Scientist: The target is an AraC family transcriptional regulator from Anaerolineae, possibly just one domain of it: MAYTCDLVERPTQPTLSIRTSSAVQDLPDVLGQSYGAISQYLAVLGESPAGAPFVGYYNMDMQDLDIEIGFPVSKELSGKGNIQTSEIQGGKFAATLHIGSYGEIESAYDALSRWMNENGHDSIGVSYEIYLNDPTRVQPNELQTKILFPLK

The starting design is a 66-residue minibinder: MIKFLAFYAELGMLFYYYQQQMNEVLKEHDDDDDEEKLEKLYQLQLEYRKQVREAFKEFEKKYLNQ

Backbone model:
């Protein structure tokens, strides 16, 4: 798949999130339970997500991932328990859109890394994935995942 | 290694979305029709298991059974 990579500047995005550790094989339970907990808390507050769910990956150690699991919100909201008031800090990002099954996403990361190198951009070492549509409602070739690398 | 991350994240998104659909069934039904509620939950569970099975099958085909 050919990817269009862009430099984008985004404002700070308020979020509610859970920051946690996970082995890669535990992600199904960790993601599902975390998104479920945040969604339920938003409903208790009378709020809805302002956009699609995201994950922030702060390392790539498959035995001990450092991840942030969350939803954007339209205004700063108080946390509860392990659900924290948080943000995706505004600034410059290298960005691309992956259209296709999640299993094909590695080529998007490769394209984005190459593009950054060719254009002299330097990542801070974090990646965000934003899952733009519902896998229970579209075919795998229609899934859309936005990938953002915050830049120095 | 990104392929393992992507596969397990896919399973997490499936879990989340089916959980939400099941919660909507539990919340939206009157307190007077437990049998219809149970049938809807059962069908969602079958759909979830099917989607998980298909995700495993595609992952095995692509990455484990060269």
């Amino acid at each position: 798949m050919a990817y269009t990579c862009d430099l984008v500047e985004r404002p700070t995005q308020p979020t509610l999130s859970i920051r946690t550790s996970s082995a890669v094989q535990d992600l199904p339970d960790v993601l599902g339970q975390s998104y479920g907990a945040i969604s339920q808390y938003l409903a208790v507050l009378g709020e809805s997500p302002a956009g699609a769910p995201f994950v922030g990956y702060y390392n790539m150690d498959m035995q001990d991932l450092d991840i942030e699991i969350g939803f954007p919100v339209s205004k700063e909201l108080s946390g509860k328990g392990n659900i924290q008031t948080s943000e995706i800090q505004g600034g410059k990002f290298a960005a691309t859109l992956h259209i296709g099954s999640y299993g094909e996403i590695e080529s998007a990361y490769d394209a984005l890394s190459r593009w950054m190198n060719e254009n002299g951009h330097d990542s801070i070492g974090v990646s965000y994935e934003i899952y733009l549509n519902d896998p229970t409602r579209v075919q795998p070739n229609e899934l859309q995942t936005k990938i953002l690398f915050p830049l120095k | 290694m990104i392929k393992f991350l992507a596969f397990y994240a896919e399973l997490g998104m499936l879990f989340y979305y089916y959980q939400q659909q099941m919660n909507e069934v539990l919340k939206e039904h009157d307190d007077d029709d437990d049998e219809e509620k149970l049938e809807k939950l059962y069908q969602l569970q079958l759909e979830y298991r099917k989607q998980v099975r298909e995700a495993f099958k595609e992952f095995e085909k692509k990455y484990l059974n060269q």

How does it sit?

Colleague: Every structure and binding outcome here is a prediction, with no measurement behind it. The binder has two helices, and the first makes nearly all the contact. Near its start, I2 meets target M60, E106 and Y109, L5 lies against target Y57, M60, M62 and L65, and Y8 covers target V24, Q25, L27 and P28. In the middle, binder E10, M13 and Y16 meet a largely aromatic surface that includes target Y35, F71, Y102 and Y131. Binder L14, Y17 and Y18 line the target loop from D134 to T136, while Q20 and Q21 hydrogen-bond to target S39 and T136. From the second helix, K62 forms a salt bridge with target E104.

Scientist: With that as the baseline, what does the swap E10Q do?

Colleague: It is predicted to be neutral, so the baseline stays. Glutamine rests against target Y102 just as glutamate does. The two are similar in size and shape, which suggests the negative charge contributes little here.

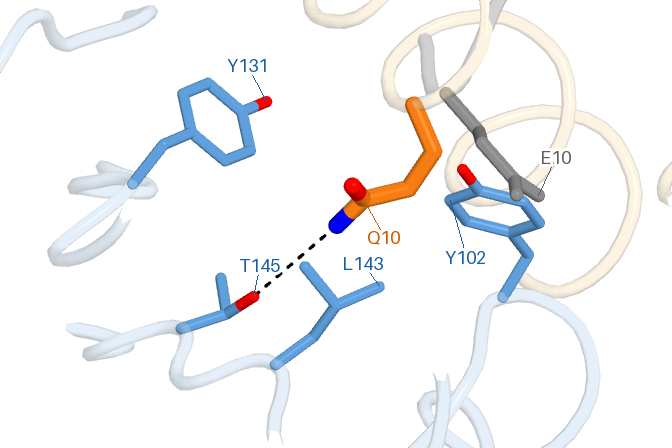
Binder swap E10Q near target Y102 and Y131, with the old side chain gray, the new one orange and target residues blue. In every panel, a dashed line is a polar contact in that particular model; the discussion ignores those that don't recur across predictions.

Scientist: And E10A, at the same position?

Colleague: Predicted binding is much weaker. The mutant has no reliable placement on the target, so its contacts can't be read. Since glutamine is tolerated, the likely need is a side chain long enough to lie along the ring of target Y102, which alanine's methyl group is not.

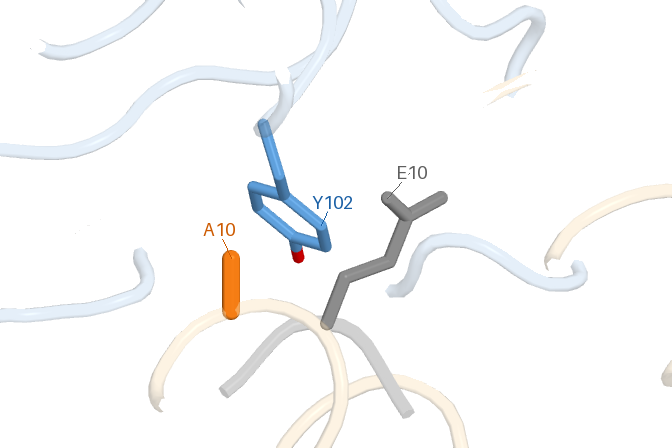
Binder swap E10A beside target Y102.

Scientist: What about M13F/Y63A?

Colleague: That ranks lower. Binder F13 keeps methionine's contacts with target Y35, P53 and Y131 but loses Y102, while binder Y16 picks up target S39. A rigid ring may fit among these tyrosines less easily than a flexible chain. Position 63, on the second helix, has no lasting target contact either way, but trimming it could affect the binder's fold, so the cause isn't settled.

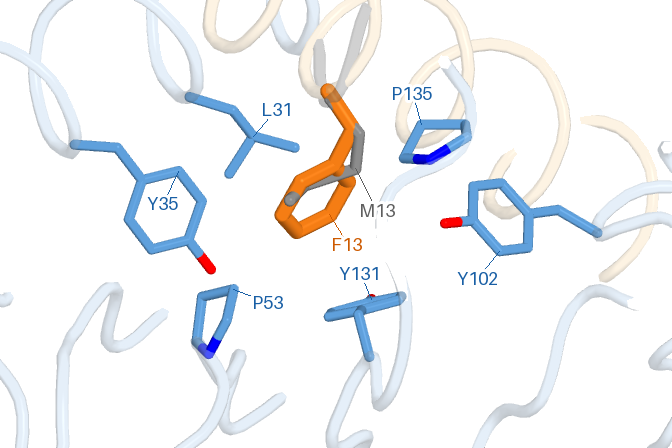
Binder swap M13F among target Y35, P53, Y102 and Y131.

Scientist: How does L11I/Y17L/Y18W/K62M fare?

Colleague: It is predicted to destabilize the complex severely, and its position on the target is uncertain. In the baseline, L11 touches target P28, Y17 and Y18 line the D134 to T136 loop, and K62 pairs with target E104. Methionine cannot form that salt bridge, and both loop contacts change shape, but no single swap can be blamed.

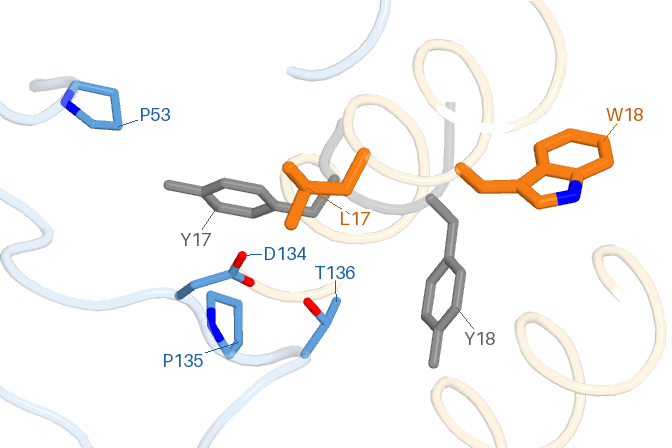
Binder swaps Y17L and Y18W near target D134, P135 and T136.

Scientist: What happens with Y17N/Y63F?

Colleague: This mutant is predicted to bind far worse, with no dependable docking. Binder Y17 offers a broad ring to target D134 and P135, and aromatic rings often pair well with proline. Asparagine is small, polar and less comfortable in a helix. It is a likelier culprit than the mild change at 63, away from the interface, though the two aren't separated.

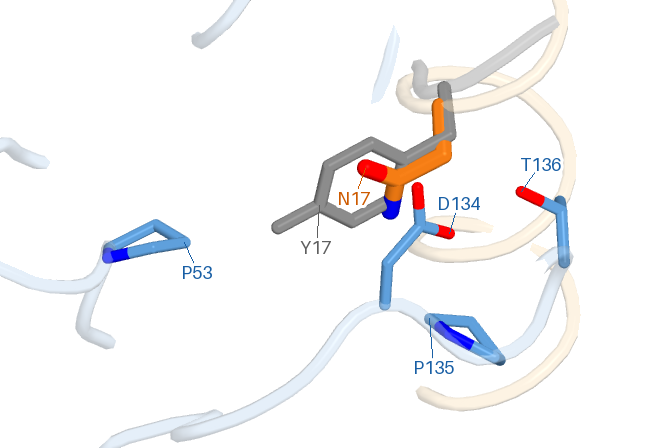
Binder swap Y17N near target D134, P135 and T136.

Scientist: And K3R/Y8W?

Colleague: It ranks far lower, and the contacts don't show why. Binder W8 meets target V24, Q25, L27 and P28, as tyrosine does. Binder K3 only grazes target E106, and arginine grazes both E106 and G103. The larger ring at 8 may fit less well, but that is a guess.

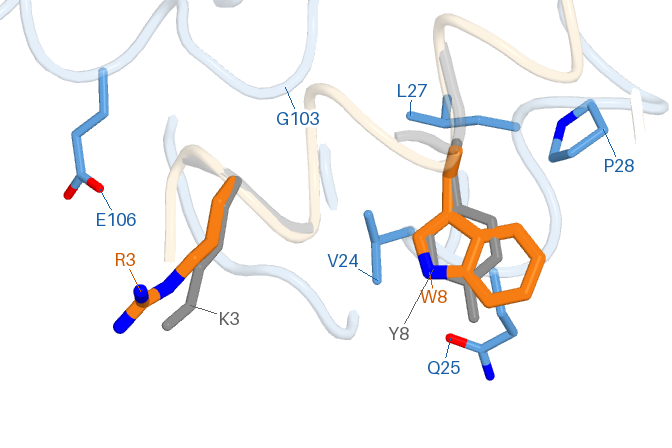
Binder swaps Y8W and K3R with target V24, Q25, L27, P28, G103 and E106.

Scientist: What comes of I2M/M13L?

Colleague: Predicted binding is stronger, and this becomes the baseline. Binder M2 keeps target E106 and Y109 but lets go of M60. Binder L13 keeps target Y102 and Y131 while giving up Y35 and P53, and L5 trades target L65 for V24. Leucine is compact, favors helices and retains the Y102 contact that phenylalanine loses, so fit may matter more than reach. Either swap could be responsible, though.

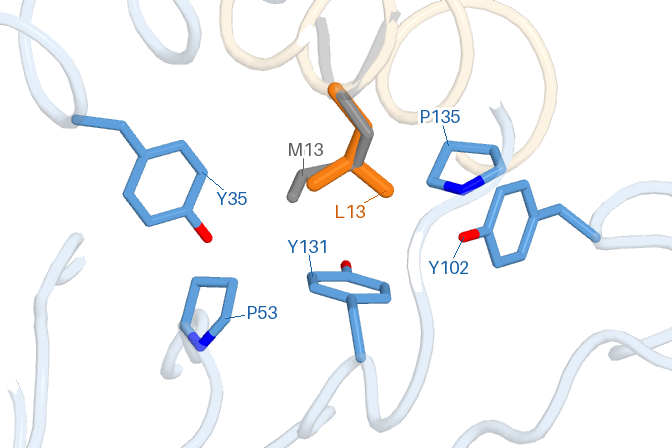
Binder swap M13L among target Y35, P53, Y102 and Y131.

Scientist: From there, what does Y18K do?

Colleague: It is predicted to be strongly deleterious. Lysine still touches target T136, and binder Q51 now reaches that residue too, so a lost contact isn't the explanation. Presumably a flat ring covers the threonine better than a flexible, charged chain. As a lone swap, it shows that position 18 matters.

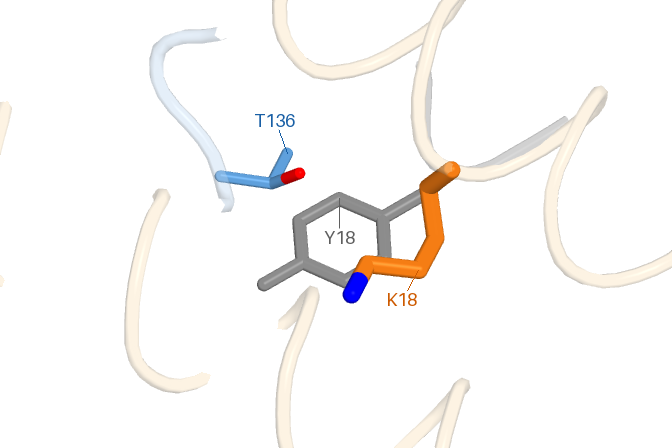
Binder swap Y18K beside target T136.

Scientist: How about M1F/L14V?

Colleague: The mutant is predicted to bind worse. Binder M1 rests against target M62, which phenylalanine only brushes. Binder V14 still meets target P135, and Q51 gains a hydrogen bond to that proline's backbone. Valine is shorter than leucine and less suited to a helix, which could explain the loss, but the change at position 1 may share in it.

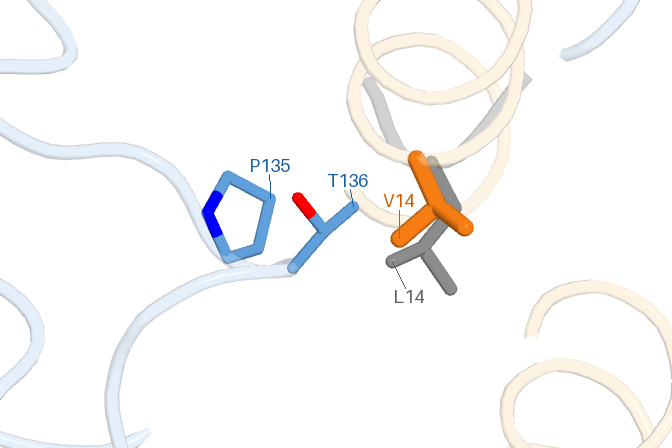
Binder swap L14V near target P135 and T136.

Scientist: What is the effect of Y16F?

Colleague: It ranks about level with the baseline and isn't kept. Phenylalanine holds the same contacts with target Y35, G36 and F71, and adds S39. The ring appears to do the work, with little need for the hydroxyl.

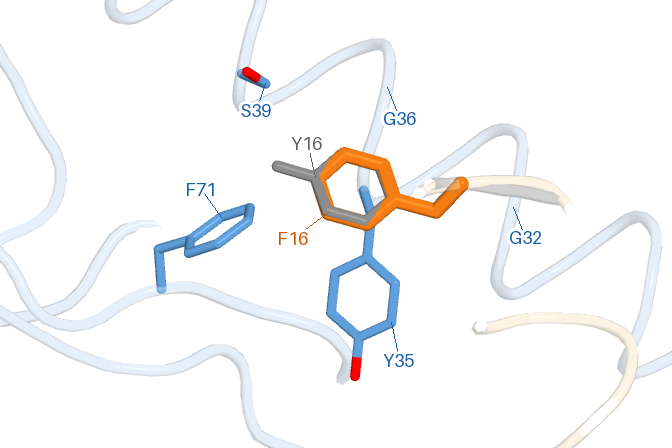
Binder swap Y16F among target Y35, G36, S39 and F71.

Scientist: And L5V/Y8S/G12N/F15L?

Colleague: Predicted binding is far weaker, and the mutant finds no convincing pose. In the baseline, L5 meets target V24, Y57, M60 and M62, Y8 covers the stretch from V24 to P28, and F15 lies over target G32. All three shrink. Meanwhile binder G12, which skims target L27, P28, L31 and G32, acquires a side chain. Lost nonpolar surface and crowding are both plausible causes.

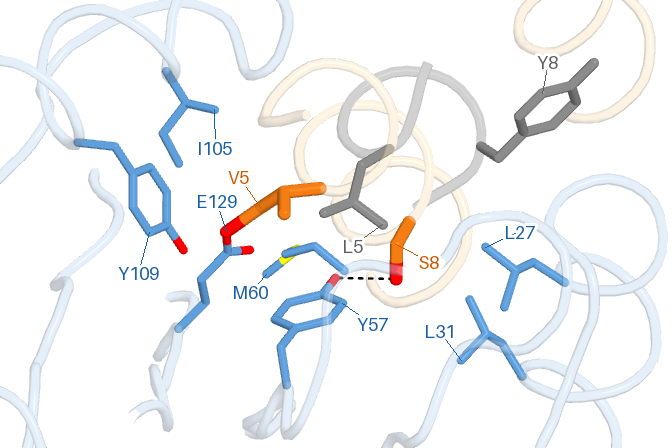
Binder swaps L5V and Y8S with target L27, L31, Y57 and M60.

Scientist: What does A9V do?

Colleague: It is predicted to stabilize the complex and joins the baseline. Binder A9 only just reaches target L27, L31, Y57 and Y131, whereas valine sits firmly against L31 and Y131. Its extra methyl groups probably fill spare room in a hydrophobic hollow. Binder L5 loses target M60, yet this single swap still comes out ahead.

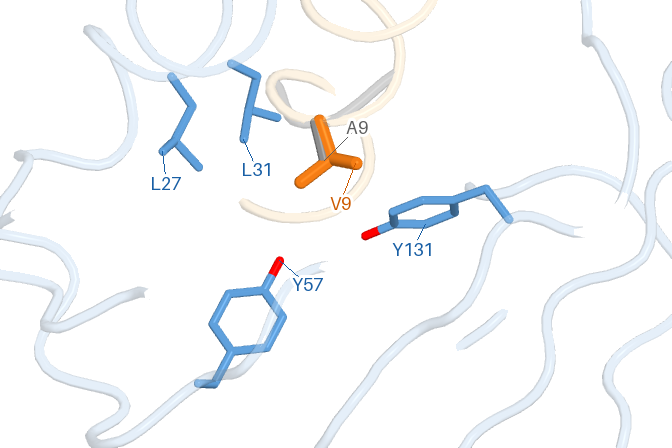
Binder swap A9V among target L27, L31, Y57 and Y131.

Scientist: How does F15W compare?

Colleague: Predicted binding is essentially unchanged, so F15 stays. Both rings lie over target G32, where the lack of a side chain leaves a flat patch of helix. Phenylalanine seems to cover it already, and the larger ring finds no new partner.

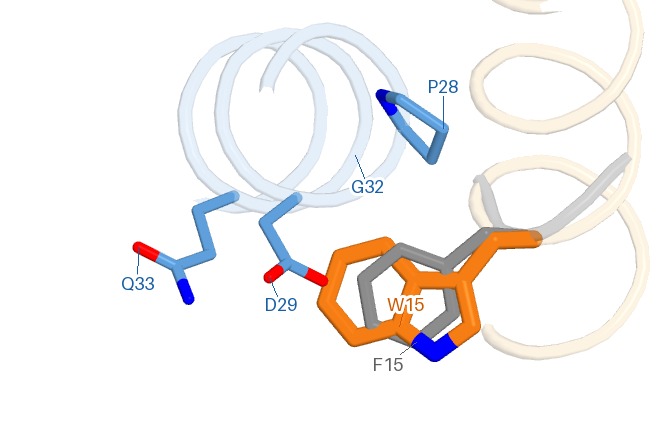
Binder swap F15W near target P28, D29, G32 and Q33.

Scientist: What about M1S/Y16F/E47N/K62R?

Colleague: It ranks higher and becomes the baseline. Binder S1 has only a glancing contact with target M62, F16 again adds target S39, and position 47 makes no stable target contact before or after. In the preceding baseline, K62 has the salt bridge to target E104 and also touches G103, hydrogen-bonding to its backbone. Arginine gives up G103 but keeps the bridge and lies against E104. That closer pairing may help, but no swap can take the credit, and Y16F alone is neutral in the earlier comparison.

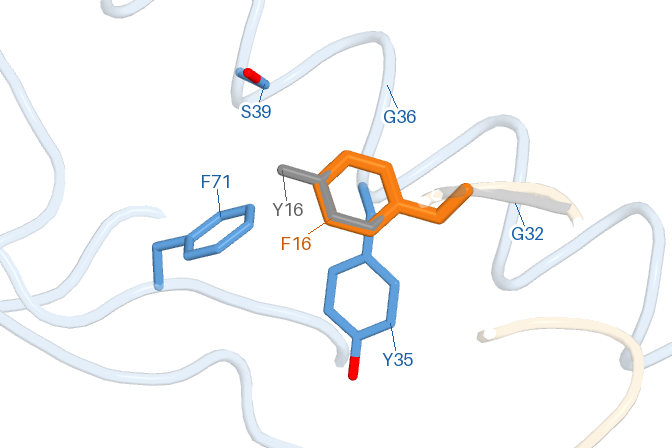
Binder swap Y16F with target G32, Y35, G36, S39 and F71.

Scientist: What happens with M2K/Y8K/G12K/Q20A?

Colleague: It is predicted to bind much worse, and no trustworthy arrangement emerges. Lysines replace binder M2, which meets target E106 and Y109, and Y8 and G12, which face the largely nonpolar patch around target L27 and P28. Burying charge there would probably be costly. Alanine also cannot make Q20's hydrogen bond to target S39.

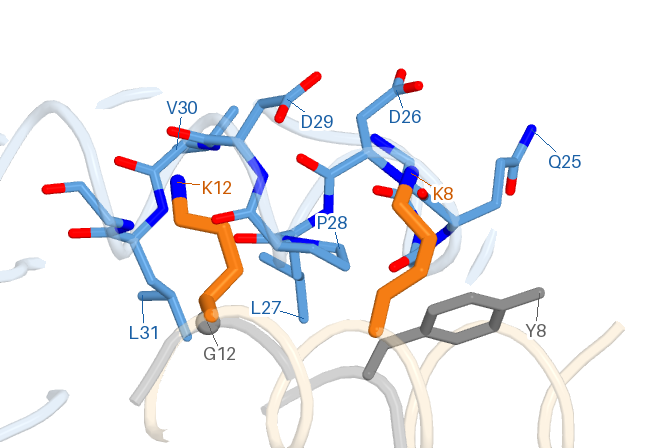
Binder swaps Y8K and G12K, laid onto the earlier design's pose, near target V24, L27, P28, L31 and G32.

Scientist: And M2Y/Y8H/G12N/Y18Q?

Colleague: This is predicted to be highly deleterious, again without a well-defined pose. Tyrosine puts a stiff ring where binder M2 meets target Y109, histidine offers target P28 a smaller, more polar ring, and asparagine may crowd the close approach at binder G12. Glutamine removes the ring over target T136, echoing Y18K, although the individual effects can't be untangled.

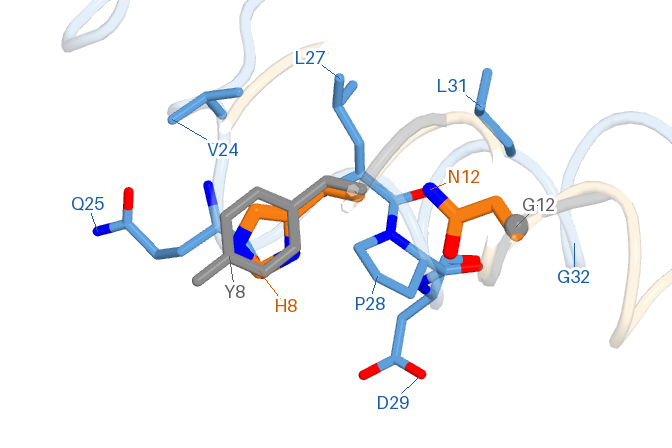
Binder swaps Y8H and G12N, laid onto the earlier design's pose, near target V24, L27, P28, L31 and G32.

Scientist: How does A6L/Y8K/L11Y/Q51F do?

Colleague: It ranks much lower, with no secure placement. Binder A6 sits at the fringe of target Y102, G103 and I105, where leucine may lack room. Binder Y8 and L11, both against target P28, become charged and bulkier respectively. Phenylalanine also cannot make the hydrogen bond that Q51 has with the target P135 backbone in this baseline. Any of these could contribute.

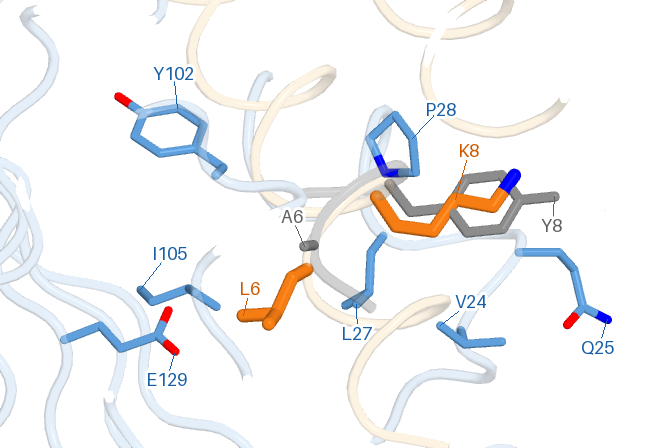
Binder swaps Y8K and A6L with target V24, L27, P28, Y102 and I105.

Scientist: Which design is best overall?

Colleague: The one carrying M1S/I2M/A9V/M13L/Y16F/E47N/K62R, which is predicted to bind far better than the start and has a confidently modelled interface: SMKFLAFYVELGLLFFYYQQQMNEVLKEHDDDDDEEKLEKLYQLQLNYRKQVREAFKEFEKRYLNQ

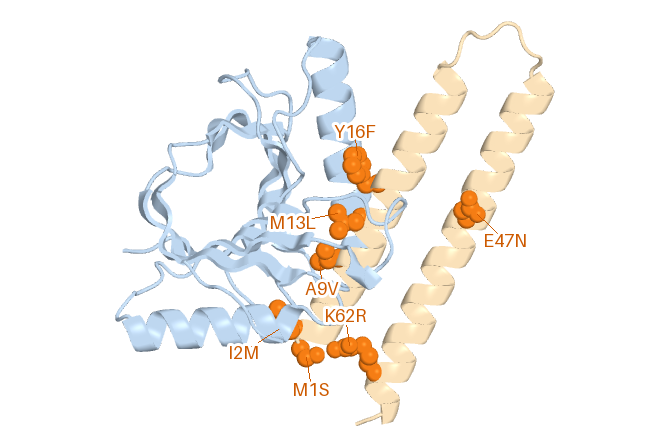
The whole final complex, with the target pale blue, the binder pale orange and side chains that differ from the start as orange spheres.

Scientist: So what does this target want from a binder?

Colleague: The predictions favor a helix with a closely fitted, mostly nonpolar face. The clearest gain is valine at binder position 9, against target L31 and Y131. Methionine at 2 and leucine at 13 are favored as a pair, with L5 and L14 supplying further hydrophobic contact. Position 10 needs length against target Y102, from either glutamate or glutamine.

Rings are favored along the rest of the face: phenylalanine or tryptophan at 15 over target G32, tyrosine or phenylalanine at 16 by target Y35 and F71, and tyrosine at 18 on target T136. Y8, Y17 and G12 look worth keeping too, though they only change alongside other swaps. The polar contacts in the best design come from Q20, Q21, Q51 and a positive side chain at 62 facing target E104.

The predictions argue against alanine at 10 and lysine at 18. More tentatively, they disfavor a ring at 13, added bulk at 6 or 12, and small or charged replacements for the tyrosines at 8 and 17.